User: The target is ribosome-binding factor A from a Deltaproteobacteria bacterium.

Target sequence: MHPYRRADRVAPLIQGEIARMLERGELHDPRLKKITITRVAMTDDLKLAKVYFSLIGVAAEVEEAKKGLASAKGLIKKSIGRNVYLRYVPEVEFHHDKGLEYSQRVDDLIKKIHEQDEHNPENK

Starting nanobody, numbered sequentially: QVQLVESGGGLVQPGGRLRLSCAASGFTPSILMMQWYRQSPGTERELVAAIIISSGTADYGDSVKGRFTISRDNAKTTVYLEMNSLKPEDTATYYCSAARRYMAYWGRGTQVTVSS

Computed backbone of the complex, before any changes:
């Protein structure tokens, strides 16, 4: 029987909050412009959130993205505390998700999508 | 929110075929691409196939090119992976993924086992 875990319910909420901050431009660091939050894994005690990210289509900038996330950690934790109901704000670690970056073909497809977004400022 | 439900996995003999499905619920125009990945124990996830939802443009990993086909239904809510000429090395957990600009979603996976 698959155990029902509170960590498994909270992790998507943390993932969604960070993605929302990126979407709304609340993280002003240009090194974060092309980040995708691929998943969040939480410890069962809810004290640590491992946030996995990828730069789909721009693998060469991973180290700069890590620096941008580290610089933004305080703001991210503050937003988690404000918008995700938890007794304690978890510690946050950022981990590069290598799985999404093994395929050049996926990178090429994502670049085409980003080019379409830049040429069509009105979101369809 | 987007939810992904995979189905169609199972046990099949070498040379056999399977069709995997991934149904997206909560889908909106914001889903840009859907993908199939696979993973064997002790390895990293490997891209199998990807499709751009709006255009239907598809691409494949080298190890499956010519044998597997990714497609989408007319409503653009389900993607399929047609798997032909299956080999033991295709044995893996197959995961569906949907990508938005800032967030990716993953299904729980479906097991494919190719064994005589």

Reply: Every structure and outcome here reflects a model's prediction, not a laboratory measurement.

User: What does A to P at binder position 50 do?

Reply: A50, in CDR2, has no stable contact with the target. The candidate ranks about the same, so the starting design stays. Proline makes no steady contact either, though the pose shifts and binder I52 picks up target I110.

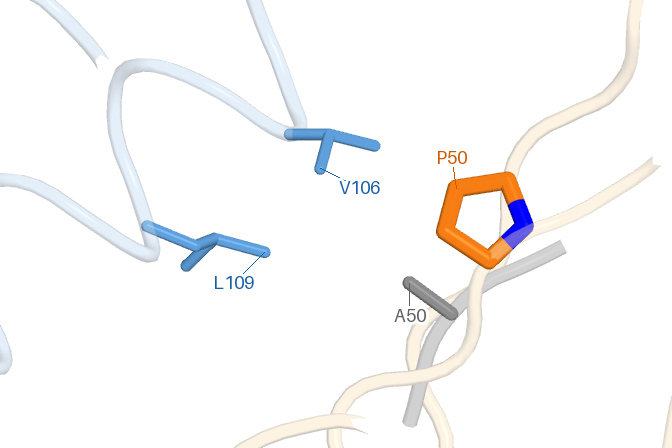
A to P at position 50 near target V106 and L109, with the old side chain gray, the new one orange and target residues blue. In every panel, a dashed line is a polar contact in that particular model; the discussion ignores those that don't recur across predictions.

User: How about Y to L at position 102 with A to Y at position 104?

Reply: Both CDR3 residues form backbone hydrogen bonds with target I37. Y102 also rests on the target's helix at A19, L22 and E23, while A104 touches T38 and bonds through its backbone to Q15. The pair is predicted to destabilize the complex severely and is dropped. No reliable pose emerges; losing one ring or crowding in another could be responsible.

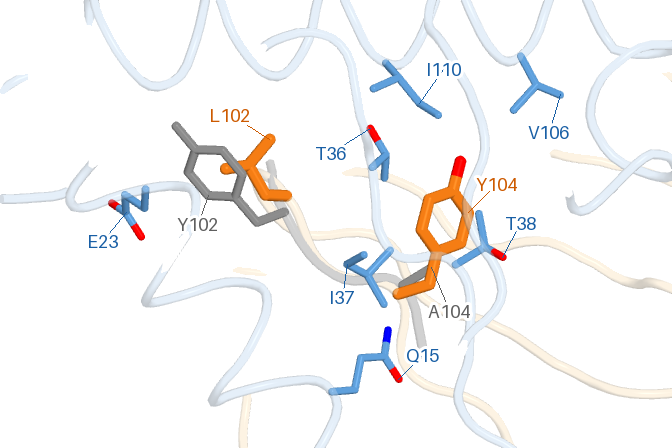
Y to L at position 102 and A to Y at position 104, with target Q15, E23, I37 and T38.

User: And T to D at position 57 with A to L at position 104?

Reply: T57, in CDR2, has no lasting contact, and A104 meets target Q15, I37 and T38. This candidate outperforms the start in silico and becomes the best design so far. In a shifted pose, L104 keeps the backbone bonds and adds target T36, while D57 grazes R105 and L109. Fuller coverage of the strand or an acid near the arginine may help.

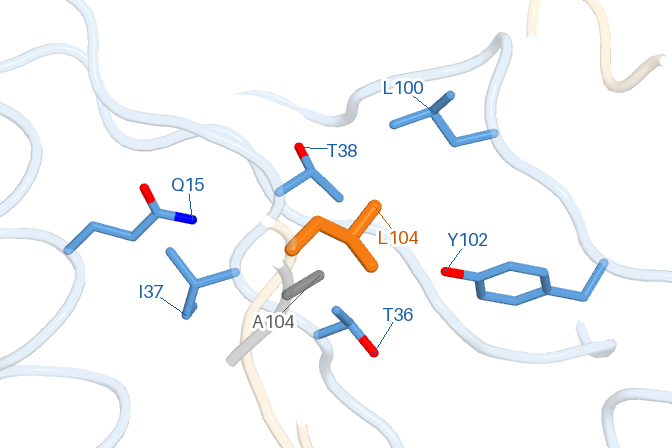
A to L at position 104, with target Q15, T36, I37 and T38.

User: What about L to A at position 32 and R to N at position 101?

Reply: L32, in CDR1, leans on target I113. R101, in CDR3, now touches target H114 and forms a salt bridge with E118. The mutations are expected to reduce affinity and are not kept. A32 still reaches I113, but N101 turns to hydrogen bond with target E23. The lost charge pair or the smaller hydrophobic side chain could explain it.

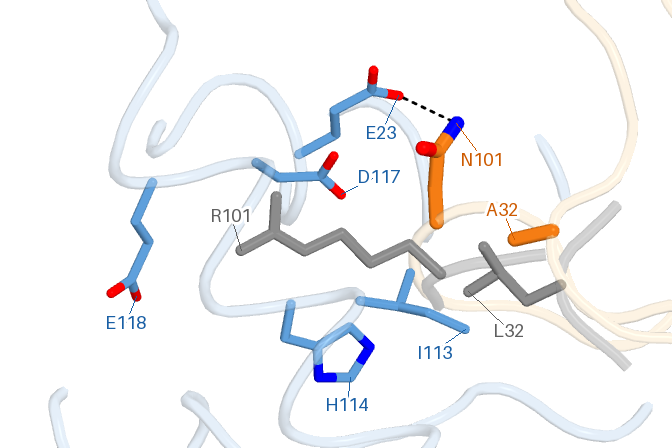
R to N at position 101 and L to A at position 32, with target E23, I113, H114 and E118.

User: What if A goes to L at position 99?

Reply: A99, in CDR3, has no consistent target contact. The ranking is essentially unchanged, so alanine stays. Leucine only brushes target T36 and I110, and binder L104 loses T36, perhaps an even trade.

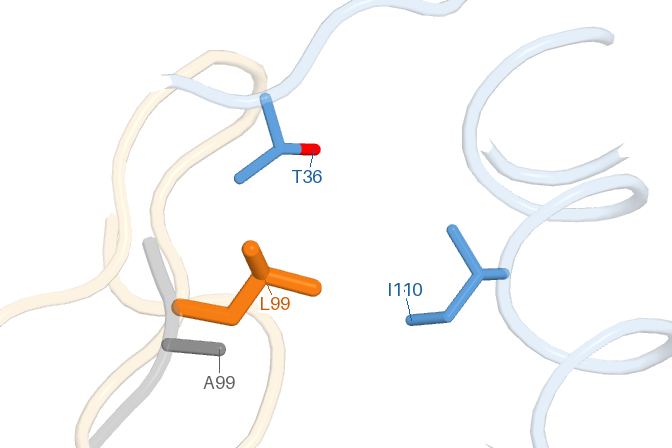
A to L at position 99, with target T36 and I110.

User: How do L to S at position 32 and Y to W at position 102 fare?

Reply: Binder L32 sits against target I113, and binder Y102 against A19, L22 and E23. The candidate ranks worse and is set aside. S32 still touches I113, and W102 keeps tyrosine's contacts while adding target K33. Polar serine may suit an isoleucine partner poorly, or the larger ring may fit less well.

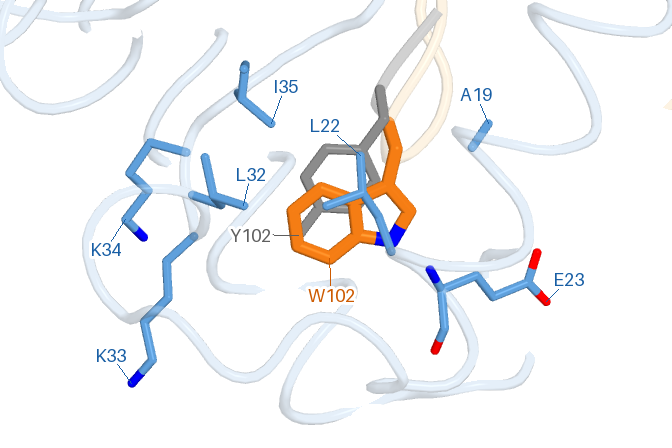
Y to W at position 102, with target A19, L22, E23 and K33.

User: Suppose Y to W at position 102 comes with D to Y at position 57.

Reply: Binder Y102 lies on that same helix, and D57 skims target R105 and L109. This pair underperforms the best design so far in silico and is discarded. Y57 hydrogen bonds to R105 and packs against it and L109, while W102 retains the old contacts, so contacts alone don't explain the decline. Tryptophan is a suspect, though it is never isolated.

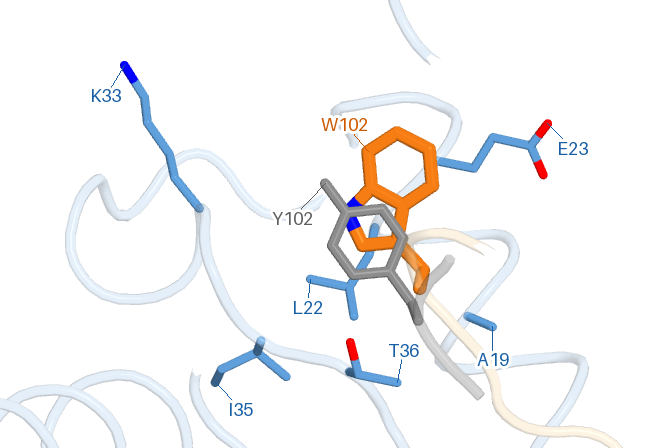
Y to W at position 102, with target A19, L22 and E23.

User: What about Y to L at position 102 with L to M at position 104?

Reply: Both residues pair with the backbone of target I37, with binder Y102 on the helix and L104 over T36 and T38. Affinity is expected to fall sharply, and neither mutation stays. Again there is no trustworthy pose. Both candidates with L102 behave this way, suggesting a need for an aromatic ring, although both also alter position 104.

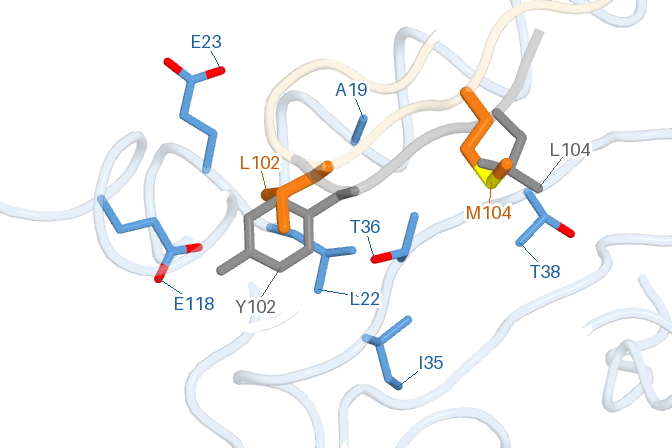
L to M at position 104 and Y to L at position 102, with target A19, L22, T36 and T38.

User: And D to Q at position 59 with R to S at position 101?

Reply: D59, in CDR2, hydrogen bonds to target S103, and R101 meets target H114 and E118. The candidate is predicted to destabilize the complex and is not adopted. Q59 keeps S103 and adds R105 and V106, while S101 bonds to E23, H114 and D117. However, the pose shifts, binder M33 loses V106, and neutral hydrogen bonds may not replace the salt bridge.

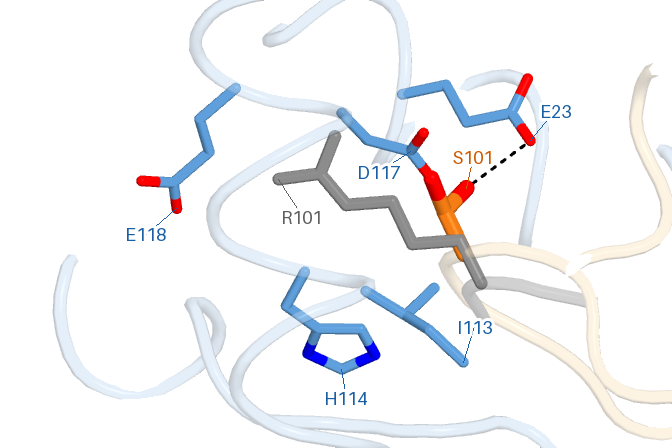
R to S at position 101, with target E23, H114, D117 and E118.

User: How about D to E at position 59 and R to W at position 101?

Reply: These again replace the partners of target S103 and of H114 and E118. The result ranks worse, leaving the best design so far unchanged. E59 trades S103 for a salt bridge with R105 and contact with L109, and W101 lies on H114 and D117. Possible costs are the missing positive charge at 101 and repulsion as binder K65 approaches target R105.

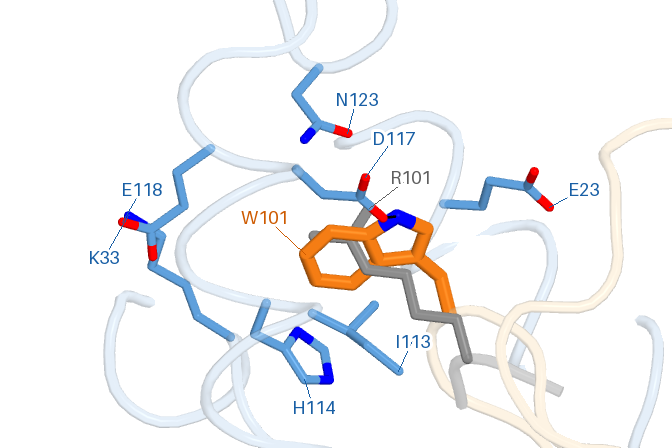
R to W at position 101, with target H114, D117 and E118.

User: What do P to S at position 29 and A to T at position 58 do?

Reply: P29, in CDR1, makes no steady contact, while A58, in CDR2, bonds through its backbone to target R105. Together they are expected to enhance affinity, and both carry forward. Their own contacts are unchanged, but binder D57 settles against target L109 and binder R101 against D117. The effect may be indirect, through loop shape.

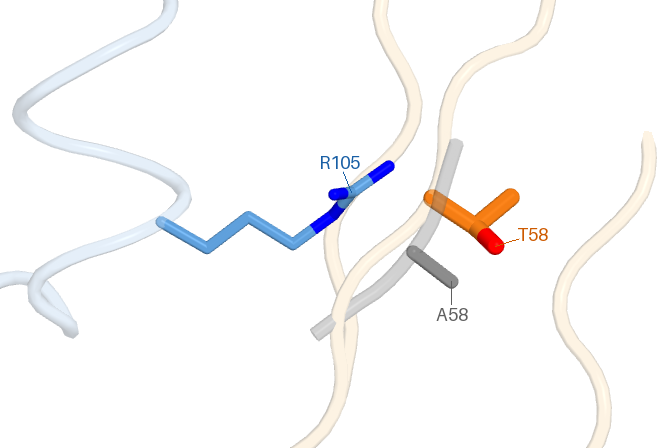
A to T at position 58, with target R105.

User: What about M to A at position 103?

Reply: M103, in CDR3, lies along target Q15, G16 and A19. The candidate underperforms in silico, so methionine remains. Alanine reaches only Q15, probably leaving part of the helix uncovered in this pose.

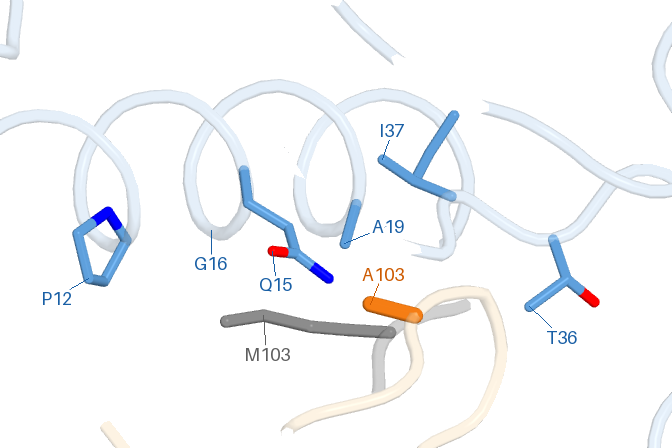
M to A at position 103, with target Q15, G16 and A19.

User: And D to F at position 59 with Y to F at position 102?

Reply: D59 hydrogen bonds to target S103 and touches V106, and binder Y102 covers A19, L22 and E23. The pair ranks worse and is dropped. F102 preserves tyrosine's contacts, but F59 keeps only V106, while binder D57 loses L109 and T58 loses its bond to R105. That points toward disruption of CDR2, without ruling out a role for tyrosine's hydroxyl.

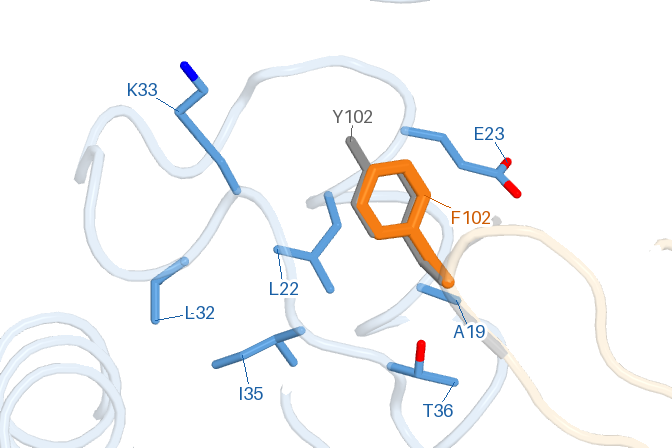
Y to F at position 102, with target A19, L22 and E23.

User: How about R to K at position 101 and L to A at position 104?

Reply: R101 now touches target H114 and forms a salt bridge with D117, and L104 covers T36 and T38. Predicted affinity is reduced, so both originals stay. K101 touches H114 and D117 without the bridge, and A104 keeps only its backbone bonds. Either loss could matter, and a new salt bridge from binder R100 to target E23 apparently doesn't compensate.

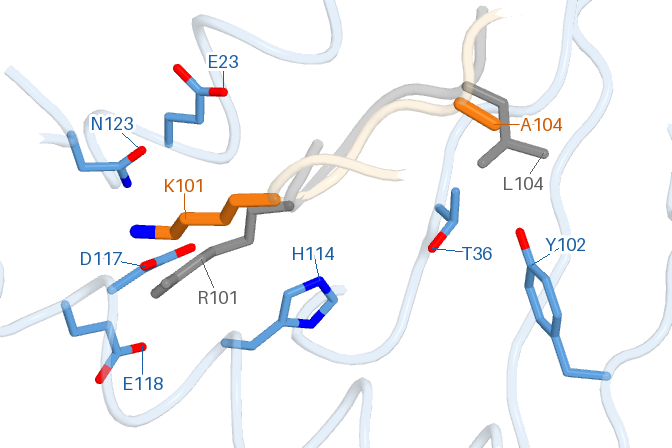
R to K at position 101 and L to A at position 104, with target T36, H114 and D117.

User: What about M to A at position 33 with M to A at position 103?

Reply: M33, in CDR1, contacts the target's Y102 and I110, and M103 lies along Q15, G16 and A19. This combination is predicted to stabilize the complex and becomes the best design so far. The pose shifts: A33 meets target V106, A103 makes only light contacts, framework Y37 bonds to the backbone of target E101, and framework L47 reaches E101 and S103. Some contacts of binder D57, D59 and R101 disappear. Since A103 alone ranks worse, trimming position 33 seems to make the difference, perhaps by letting the framework settle closer.

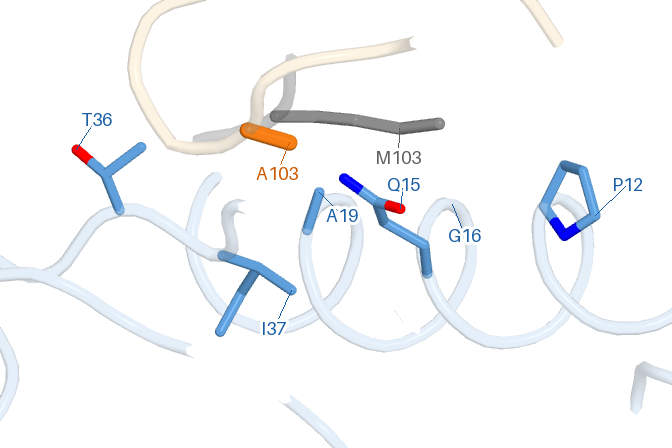
M to A at position 103, with target Q15, A19, T36 and I37.

User: What does A to L at position 99 do in this setting?

Reply: A99 now just grazes target V106. The candidate ranks better, and leucine is kept. It packs against target I110, although binder A33 loses V106 and L104 loses T36. The same mutation was neutral earlier, so leucine may be filling room left by M33, which also touched I110.

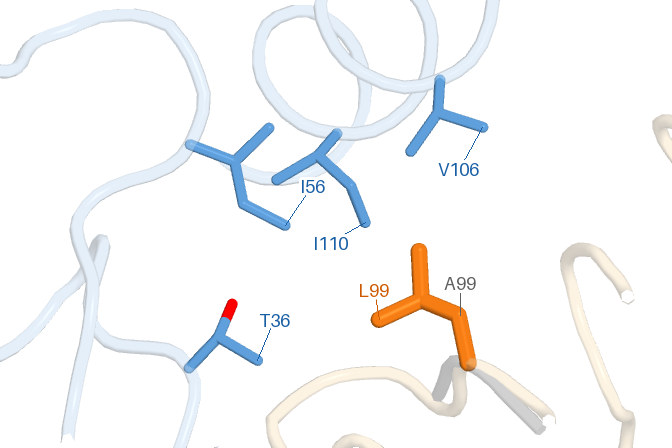
A to L at position 99, with target T36, V106 and I110.

User: And S to T at position 55 with D to T at position 57?

Reply: S55, in CDR2, has no regular contact, and D57 forms a salt bridge with target R105. The ranking hardly moves, so neither is adopted. T55 stays clear of the target and T57 still touches R105, but the bridge goes, as do binder D59's bonds to S103 and R105. The contacts don't explain why this costs so little.

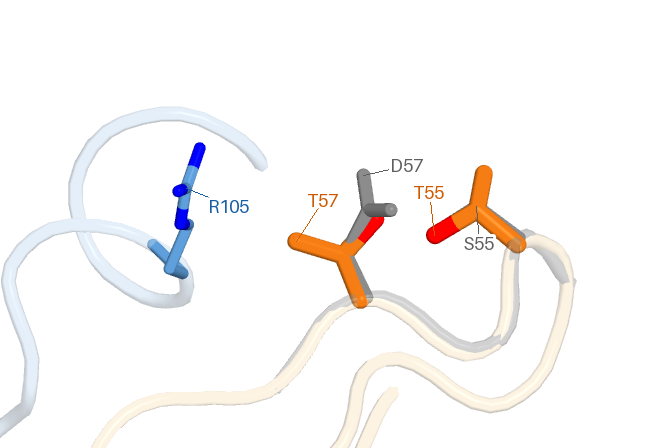
D to T at position 57 and S to T at position 55, with target R105.

User: Which design comes out best, and what does this target want?

Reply: The overall best carries S29, A33, D57, T58, L99, A103 and L104. It ranks far better than the start, with a confidently predicted interface.

Final sequence: QVQLVESGGGLVQPGGRLRLSCAASGFTSSILAMQWYRQSPGTERELVAAIIISSGDTDYGDSVKGRFTISRDNAKTTVYLEMNSLKPEDTATYYCSALRRYALYWGRGTQVTVSS

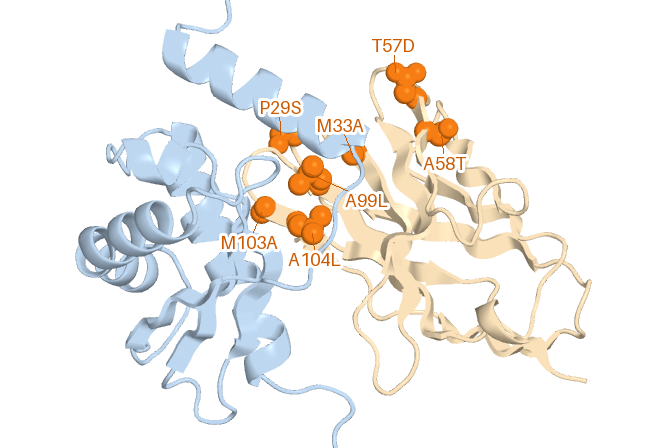
The final complex, with the target pale blue, the binder pale orange and side chains that differ from the start as orange spheres.

The predictions favor a CDR3 that pairs its backbone with target I37 through positions 102 and 104. They prefer tyrosine at 102 against target A19, L22 and E23, leucine at 104 over T38, and arginine at 101 near acidic D117 and E118.

Along the target's helix from R105 to I113, they favor hydrophobic binder residues L32, I52 and L99, with a small residue at 33. Binder D57, T58 and D59 gather around target R105, though the salt bridges there appear dispensable. Framework Y37, L47 and W106 cover the target's loop around L100 to S103.

They argue against leucine at 102 most strongly, and also against replacing R101 or D59, shrinking L32 or enlarging Y102, although all that evidence comes from paired mutations. Alanine at 103 and leucine at 99 rank better only with alanine at 33, so those choices are best judged together.